# Shaping a helical minibinder against a MarR family regulator

The target is a MarR family transcriptional regulator from Streptomyces, possibly a single domain of it. The binding site combines a helix bearing charged and hydrophobic side chains, the loop that follows it, and a proline-containing loop with arginines nearby.

Target sequence: MPPPFTTATDRTLMLLPFDKWISIDAVARRAKIDKDTALSVMRAGRRRGVLRTRGKGTAQQVMRVHPGPRRTIRRSAEPER

The starting binder, a 71-residue minibinder with two helices: SARRRRLRRLKKALKAVKKALEAINKITTALADNGGSEEAERIMERLLRINGILDAQYYDISVEIEEAEEQ

The predicted pose of the binder on its target:
């Protein structure tokens, strides 16, 4: 049987909530993957434009966003929400 | 104006695609929490494909909105 074409990266990205900052640990817990894999997913998602990141190293947070034009129309401040 | 009406339609379509992606996220989150059944994994794989299609659609509509706003 041919293996499925879906990657663990795509599966993990699909599980992340939109427009909410979450920790790398939360990514790992939601997708049931180890932290190193979650960091790899974070880098891939950022590269594809479907994640934004903030912070440093393992303290980084990620937010799933919809891919859009490079004009960065929605840099909305989310100070508390 | 024709431009304003087109922009309104595009933004409405974008909102609908966004809501669909959010609904898929709720379903896949629930399936992942109860993972382990063959049925749940089959549904997950189908939703993954649909999610990819909707992501692409979201991007395409976003480009159309940007182009319309430049005119």
């Amino acid at each position: 049987m041919p293996p499925p074409f879906t990657t663990a990266t795509d599966r993990t990205l699909m599980l992340l909530p939109f427009d909410k900052w979450i920790s790398i640990d939360a990514v790992a817990r939601r997708a049931k993957i180890d932290k190193d894999t979650a960091l790899s997913v974070m880098r891939a998602g950022r590269r594809r434009g479907v994640l934004r990141t903030r912070g440093k190293g393992t303290a980084q947070q990620v937010m799933r966003v919809h891919p859009g034009p490079r004009r960065t129309i929605r840099r909305s401040a989310e100070p508390e929400r | 104006s024709a431009r304003r009406r087109r922009l309104r339609r595009l933004k409405k379509a974008l909102k609908a695609v966004k809501k669909a992606l959010e609904a898929i996220n709720k379903i896949t989150t629930a399936l992942a929490d109860n993972g382990g059944s063959e049925e749940a994994e089959r549904i997950m794989e189908r939703l993954l494909r649909i999610n990819g299609i909707l992501d692409a659609q979201y991007y395409d509509i976003s480009v159309e909105i940007e182009e319309a706003e430049e005119q």

Every structure and binding outcome here is a model's prediction, not a measurement. Mutated residues always belong to the binder, and the partners they touch belong to the target.

## Around target Arg11 and Phe18

Trial 1 puts arginine in place of Lys18, leucine in place of Glu41 and lysine in place of Leu47. The originals respectively rest on target His66, form a salt bridge with Arg11 and graze Met14. Predicted binding is far weaker, with no reliable placement of the binder. Losing the salt bridge may contribute.

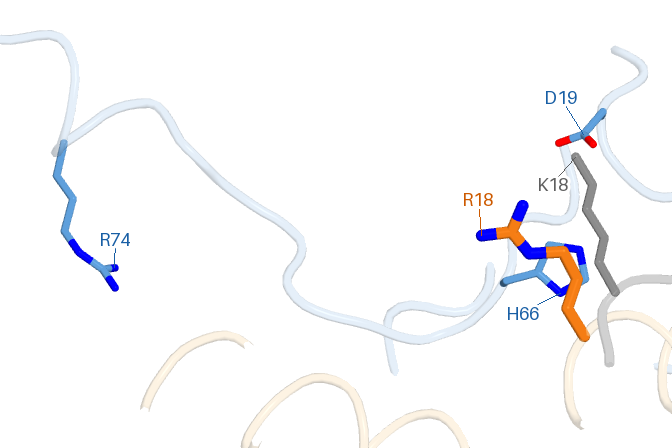
Arginine in place of Lys18 near target Asp19 and His66, with the old side chain gray, the new orange and target residues blue. Here and below, any dashes link polar atoms that lie close in one sampled model; the text counts only contacts that most of the models share.

Trial 2 tries phenylalanine in place of Leu21, arginine in place of Glu22 and tryptophan in place of Asp55. Leu21 touches target Phe18 and His66, Glu22 meets Phe18 near like-charged Asp19, and Asp55 brushes Pro67. The result is a predicted loss. Arg22 pairs with Asp19, but the binder shifts, perhaps to accommodate the added bulk, and its Asn51 loses a hydrogen bond to target Arg64.

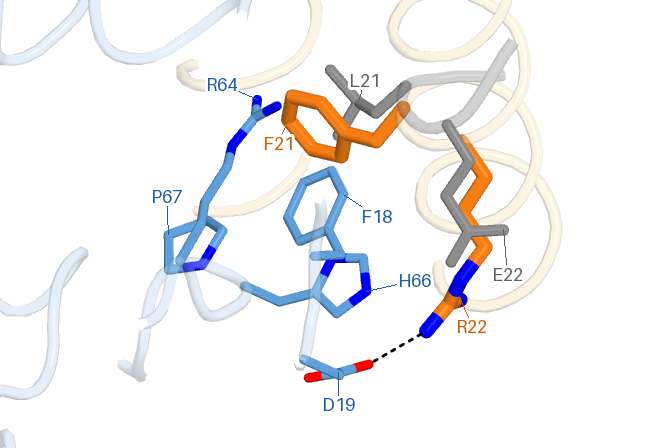
Arginine in place of Glu22 and phenylalanine in place of Leu21, near target Phe18, Asp19 and His66.

Trial 3 introduces serine in place of Met44, asparagine in place of Leu48 and tryptophan in place of Tyr59. Met44 grazes target Arg11 and Met14, Leu48 nestles among Thr6, Asp10, Arg11 and Met14, and Tyr59 covers Gly68. A large predicted loss follows, leaving no trustworthy pose. Polar asparagine plausibly cannot replace leucine's hydrophobic packing.

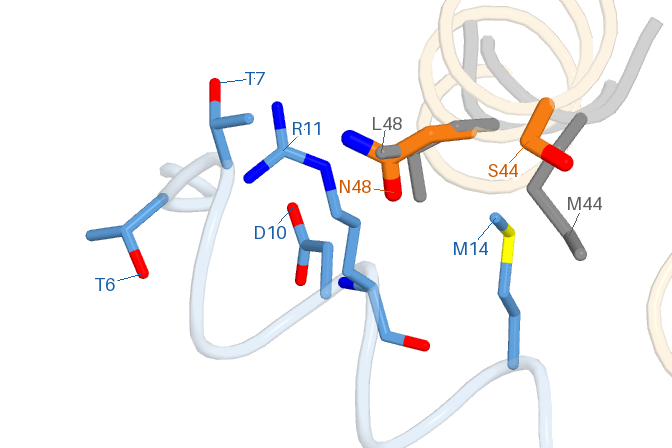
Asparagine in place of Leu48 and serine in place of Met44, near target Asp10, Arg11 and Met14.

Trial 4 has arginine in place of Ala13, leucine in place of Met44 and alanine in place of Glu66. Ala13 lacks a steady partner, Met44 makes only light contact, and Glu66 touches target Pro69 and pairs with Arg71. Predicted binding is essentially unchanged, so the starting design stays. Ala66 gives up the salt bridge, suggesting it is dispensable.

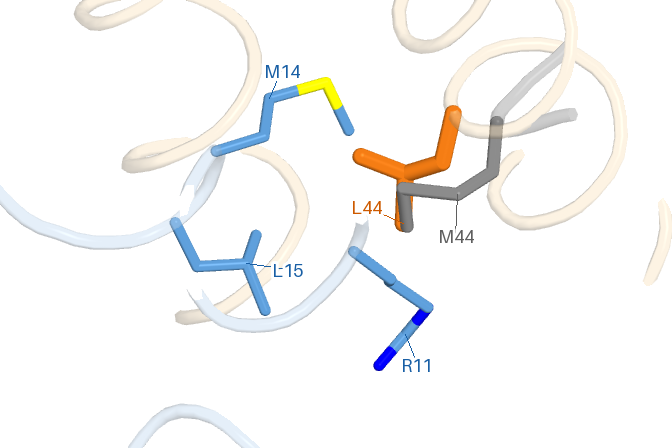
Leucine in place of Met44, near target Arg11, Met14 and Leu15.

## Target Met14 and the adjoining loop

Trial 5 sets phenylalanine in place of Asn25, which hydrogen-bonds to the backbone of target Met14 and Leu16, and glutamate in place of Asn51, which touches Met14 and bonds to Arg64. Predicted binding weakens. Glu51 forms a salt bridge with Arg64, while Phe25 lies across Leu15, Leu16 and Pro17. Its ring cannot supply the backbone bonds, a possible cost.

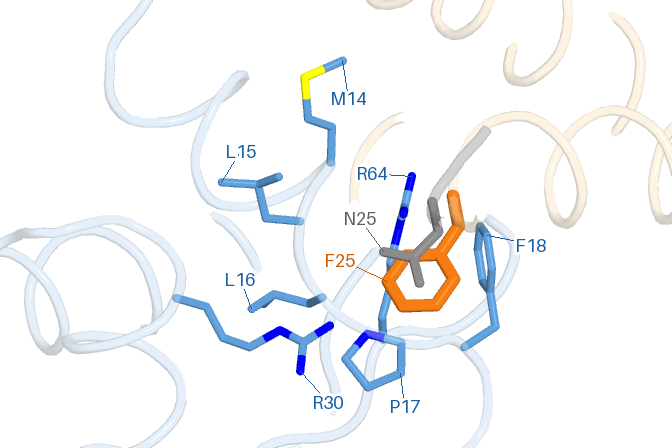
Phenylalanine in place of Asn25, near target Leu15, Leu16 and Pro17.

Trial 6 uses leucine in place of Asp33, which has no lasting contact, and phenylalanine in place of Leu48, seated against target Thr6, Asp10, Arg11 and Met14. This brings a predicted loss. Phe48 misses Arg11, and binder Ile24 leaves Met14, so the ring may fit less well than leucine.

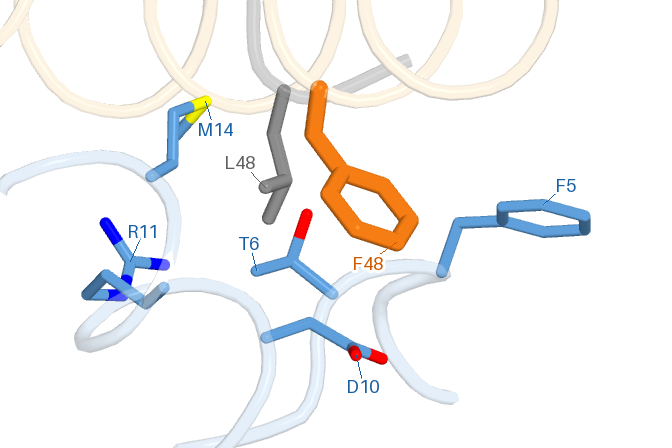
Phenylalanine in place of Leu48, near target Thr6, Asp10 and Met14.

Trial 7 puts glutamine in place of Asn25, histidine in place of Tyr58 and alanine in place of Ser62. Asn25 bonds to the target backbone, Tyr58 lies against His66 and Pro67, and Ser62 meets Pro69. Predicted binding is stronger, making this the best design so far. Gln25 bonds to the Leu15 backbone and reaches Leu16, Pro17 and Phe18. Binder His58 and Thr28 add backbone bonds to Pro67 and Met14, respectively, and these contacts may share the credit.

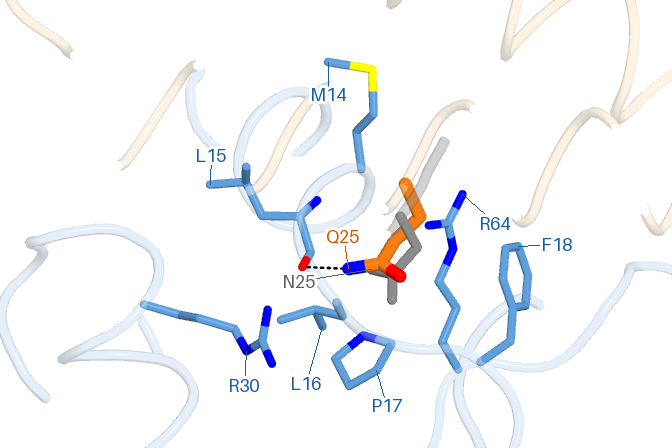
Glutamine in place of Asn25, near target Leu15, Leu16 and Phe18.

Trial 8 combines alanine in place of Glu22, aspartate in place of Glu45 and threonine in place of Val63. Glu22 now touches target Phe18 and hydrogen-bonds to His66, Glu45 skims Phe5, and Val63 rests on Pro69. Predicted binding holds level, and the mutations are dropped. Asp45 pairs with Arg11 while Ala22 loses His66, so gains and losses may cancel.

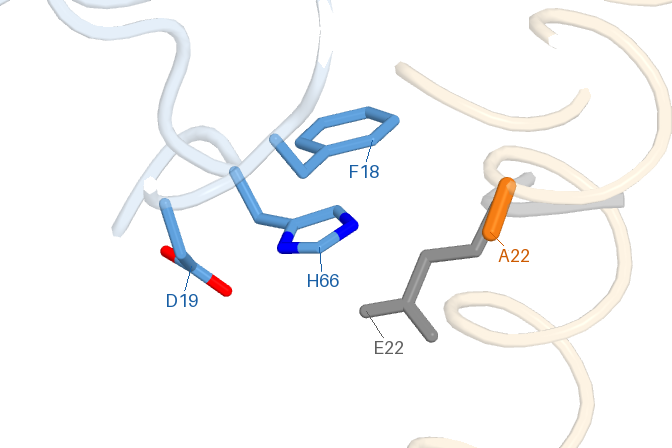
Alanine in place of Glu22, near target Phe18, Asp19 and His66.

Trial 9 tries glutamate in place of Gln25, the partner of target Leu15's backbone, and leucine in place of Glu45, which brushes Phe5. The pair gives a predicted loss. Leu45 finds no steady partner, and Glu25 keeps Pro17 and Phe18 but loses the backbone bond, probably because a carboxylate cannot donate hydrogen bonds as an amide does.

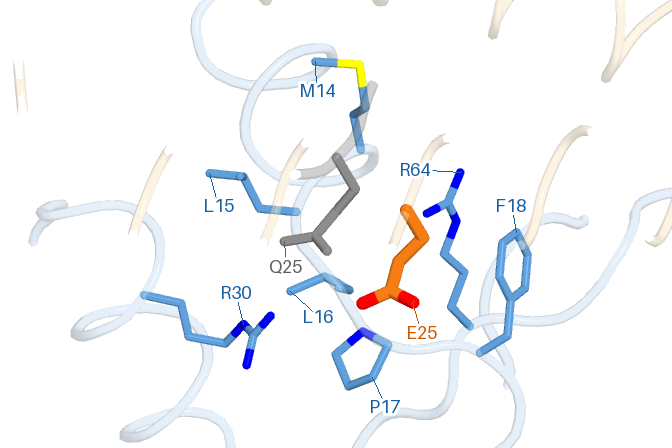
Glutamate in place of Gln25, near target Leu15, Pro17 and Phe18.

## From target Phe18 across to Arg64 and Pro69

Trial 10 introduces tyrosine in place of Glu22, methionine in place of Glu41 and tyrosine in place of Ala62. Glu22 contacts target Phe18 and His66, Glu41 pairs with Arg11, and Ala62 grazes Gly68 and Pro69. Predicted binding is much weaker. Tyr62 rests on Pro69, but the His66 hydrogen bond and Arg11 salt bridge vanish, and either could matter.

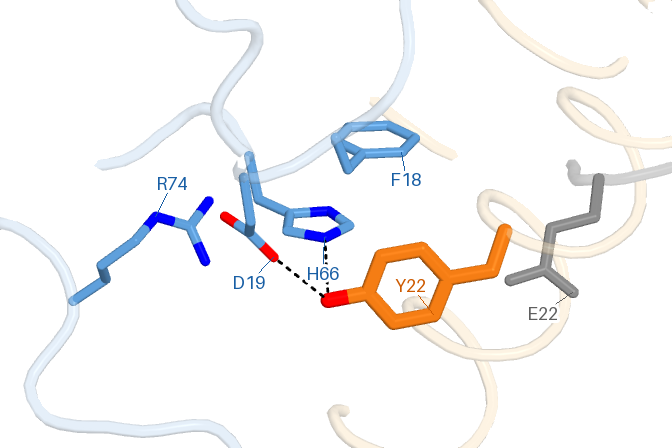
Tyrosine in place of Glu22, near target Phe18, Asp19 and His66.

Trial 11 sets tryptophan in place of Thr28, which touches target Met14 and bonds to its backbone, and arginine in place of Tyr59, which now lies along Pro67, Gly68 and Pro69. The outcome is a predicted gain, and both are kept. Trp28 spreads over Arg11, Met14 and Leu15, while Arg59 hydrogen-bonds to the Arg48 backbone. Broader packing, the new bond or both may be responsible.

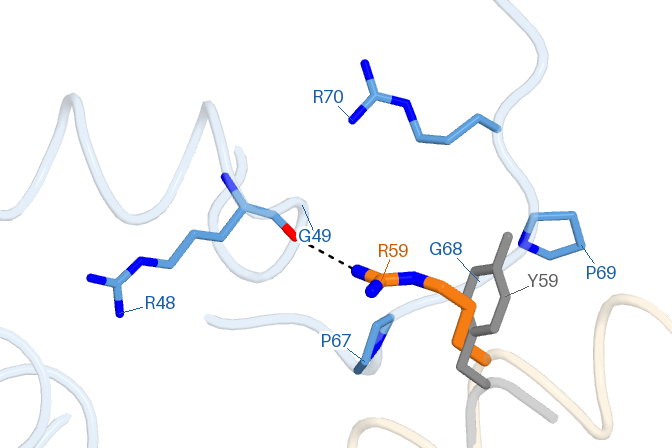
Arginine in place of Tyr59, near target Arg48 and Pro67.

Trial 12 has glutamine in place of Glu22, beside target Phe18 and His66, and tyrosine in place of Asn51, which contacts Met14 and Arg64. The predicted loss is large, and no dependable pose emerges. Tyrosine may be too big for this spot.

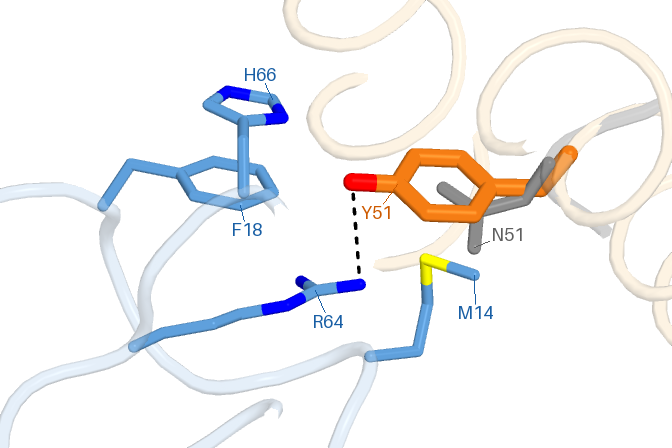
Tyrosine in place of Asn51, near target Met14 and Arg64.

Trial 13 uses glutamine in place of Met44, histidine in place of Asn51 and arginine in place of Glu66. Met44 skims target Arg11, Asn51 meets Met14 and Arg64, and Glu66 touches Pro69. Predicted binding weakens sharply. His51 and Arg66 retain the old partners and Gln44 adds a hydrogen bond to Arg11, so the contacts leave this loss unexplained.

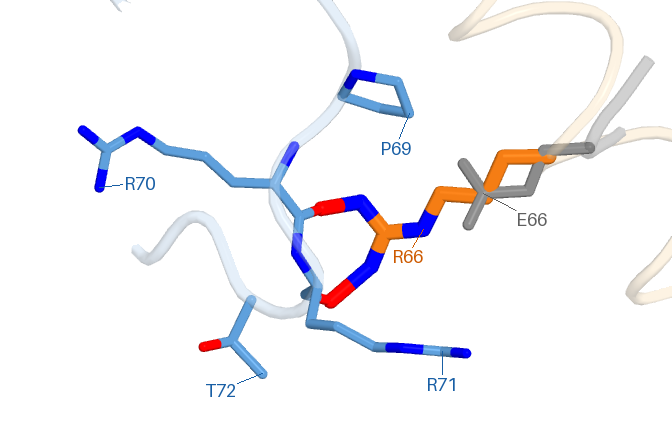
Arginine in place of Glu66, near target Pro69, Arg70 and Arg71.

## Around target Pro67 and Leu15

Trial 14 puts tyrosine in place of Glu22, against target Phe18 and His66, and leucine in place of Asp55, against Pro67. A large predicted loss results. Tyr22 bonds to Asp19 and Leu55 reaches Val50, but binder Gln25 switches backbone partners and Trp28 leaves target Leu15. That disturbance may outweigh the additions.

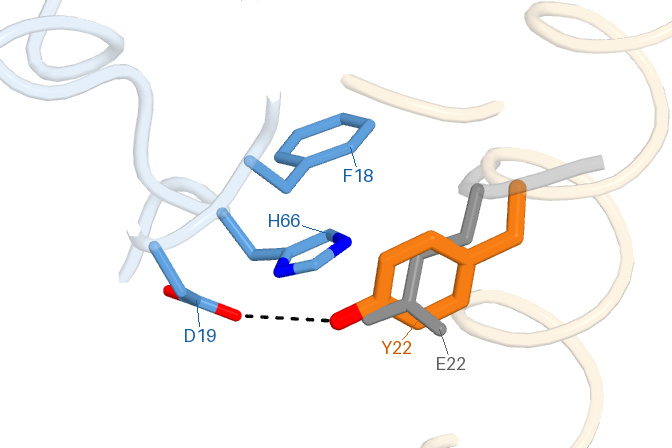
Tyrosine in place of Glu22, with target Phe18, Asp19 and His66.

Trial 15 combines valine in place of Ile24, phenylalanine in place of Trp28 and aspartate in place of Glu45. Trp28 covers target Arg11, Met14 and Leu15, while Ile24 brushes Met14 and Glu45 brushes Arg11. Predicted binding is weaker. Phe28 keeps the same partners and Asp45 pairs with Arg11, but binder Arg59 loses Arg48 and Pro67. The smaller ring may seat the binder less well.

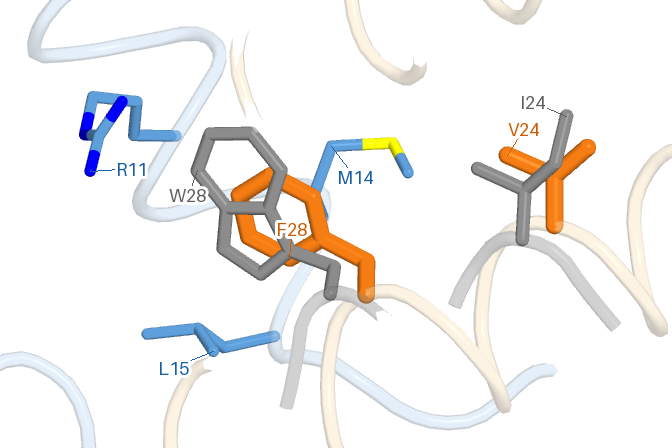
Phenylalanine in place of Trp28 and valine in place of Ile24, near target Arg11, Met14 and Leu15.

Trial 16 tries isoleucine in place of Leu21, lysine in place of Ala32 and glycine in place of Asp55. Leu21 touches target Phe18 and His66, Ala32 grazes Leu15, and Asp55 meets Pro67. Together they produce a predicted loss. Ile21 keeps both partners and Lys32 leans on Leu15, but Gly55 hardly reaches Pro67 and may loosen its helix.

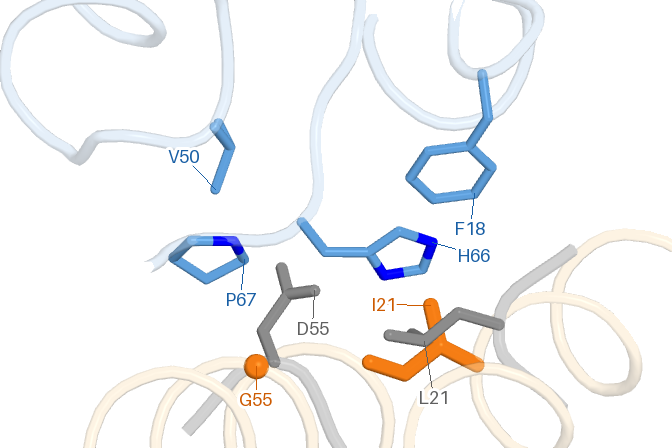
Isoleucine in place of Leu21 and glycine in place of Asp55, near target Phe18, His66 and Pro67.

Trial 17 introduces aspartate in place of Glu45, glutamate in place of Asp55 and threonine in place of Val63. The originals respectively graze target Arg11, touch Pro67 and rest on Pro69. Predicted binding strengthens, and all three are kept. Asp45 and Glu55 form salt bridges with Arg11 and Arg48, Thr63 bonds to the Arg70 backbone, and binder Asp60 pairs with Arg70. Asp45 and Thr63 brought no predicted gain in trial 8, which points toward Glu55's longer reach, although no variant isolates it.

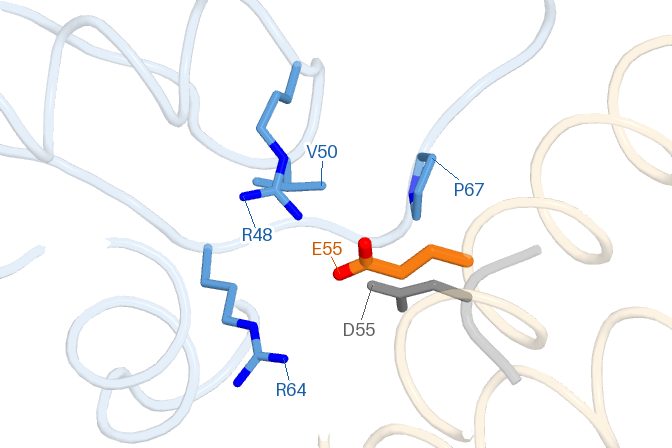
Glutamate in place of Asp55, near target Arg48 and Pro67.

## The whole interface

The overall best design carries the mutations of trials 7, 11 and 17. Its interface is confidently modelled, and its predicted binding is far stronger than the starting design's.

Final sequence: SARRRRLRRLKKALKAVKKALEAIQKIWTALADNGGSEEAERIMDRLLRINGILEAQHRDIATEIEEAEEQ

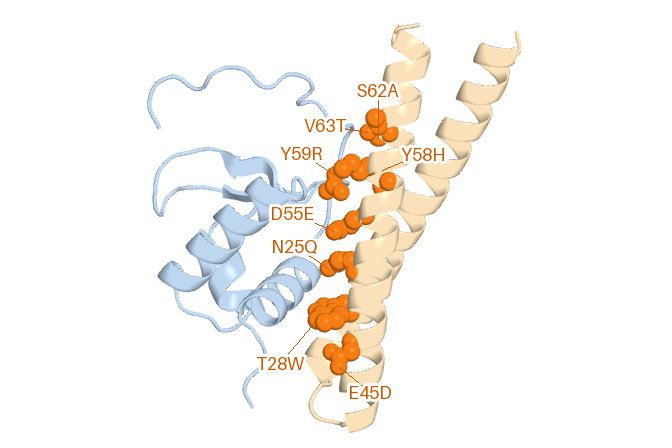
The final complex, with the target pale blue, the binder pale orange and side chains that differ from the start as orange spheres.

Because the mutations come in groups, preferences at single positions remain inferences. On the binder's first helix, the predictions favor leucine at 21 against target Phe18 and His66, glutamine at 25 to bond with the backbone, and tryptophan at 28 over Met14 and Leu15.

On the second helix, they favor leucine at 48 against target Met14, a compact asparagine at 51 toward Arg64, and acidic side chains facing target arginines: 41 and 45 for Arg11, 55 for Arg48 and 60 for Arg70. Binder His58, Arg59 and Thr63 add hydrogen bonds to the target backbone.

The predictions disfavor designs that remove the acid at 41 or 55, lose the amide at 25 or 51, make 48 polar or aromatic, or put a bulky residue at 22. A new salt bridge does not guarantee a predicted gain, especially when established contacts slip elsewhere.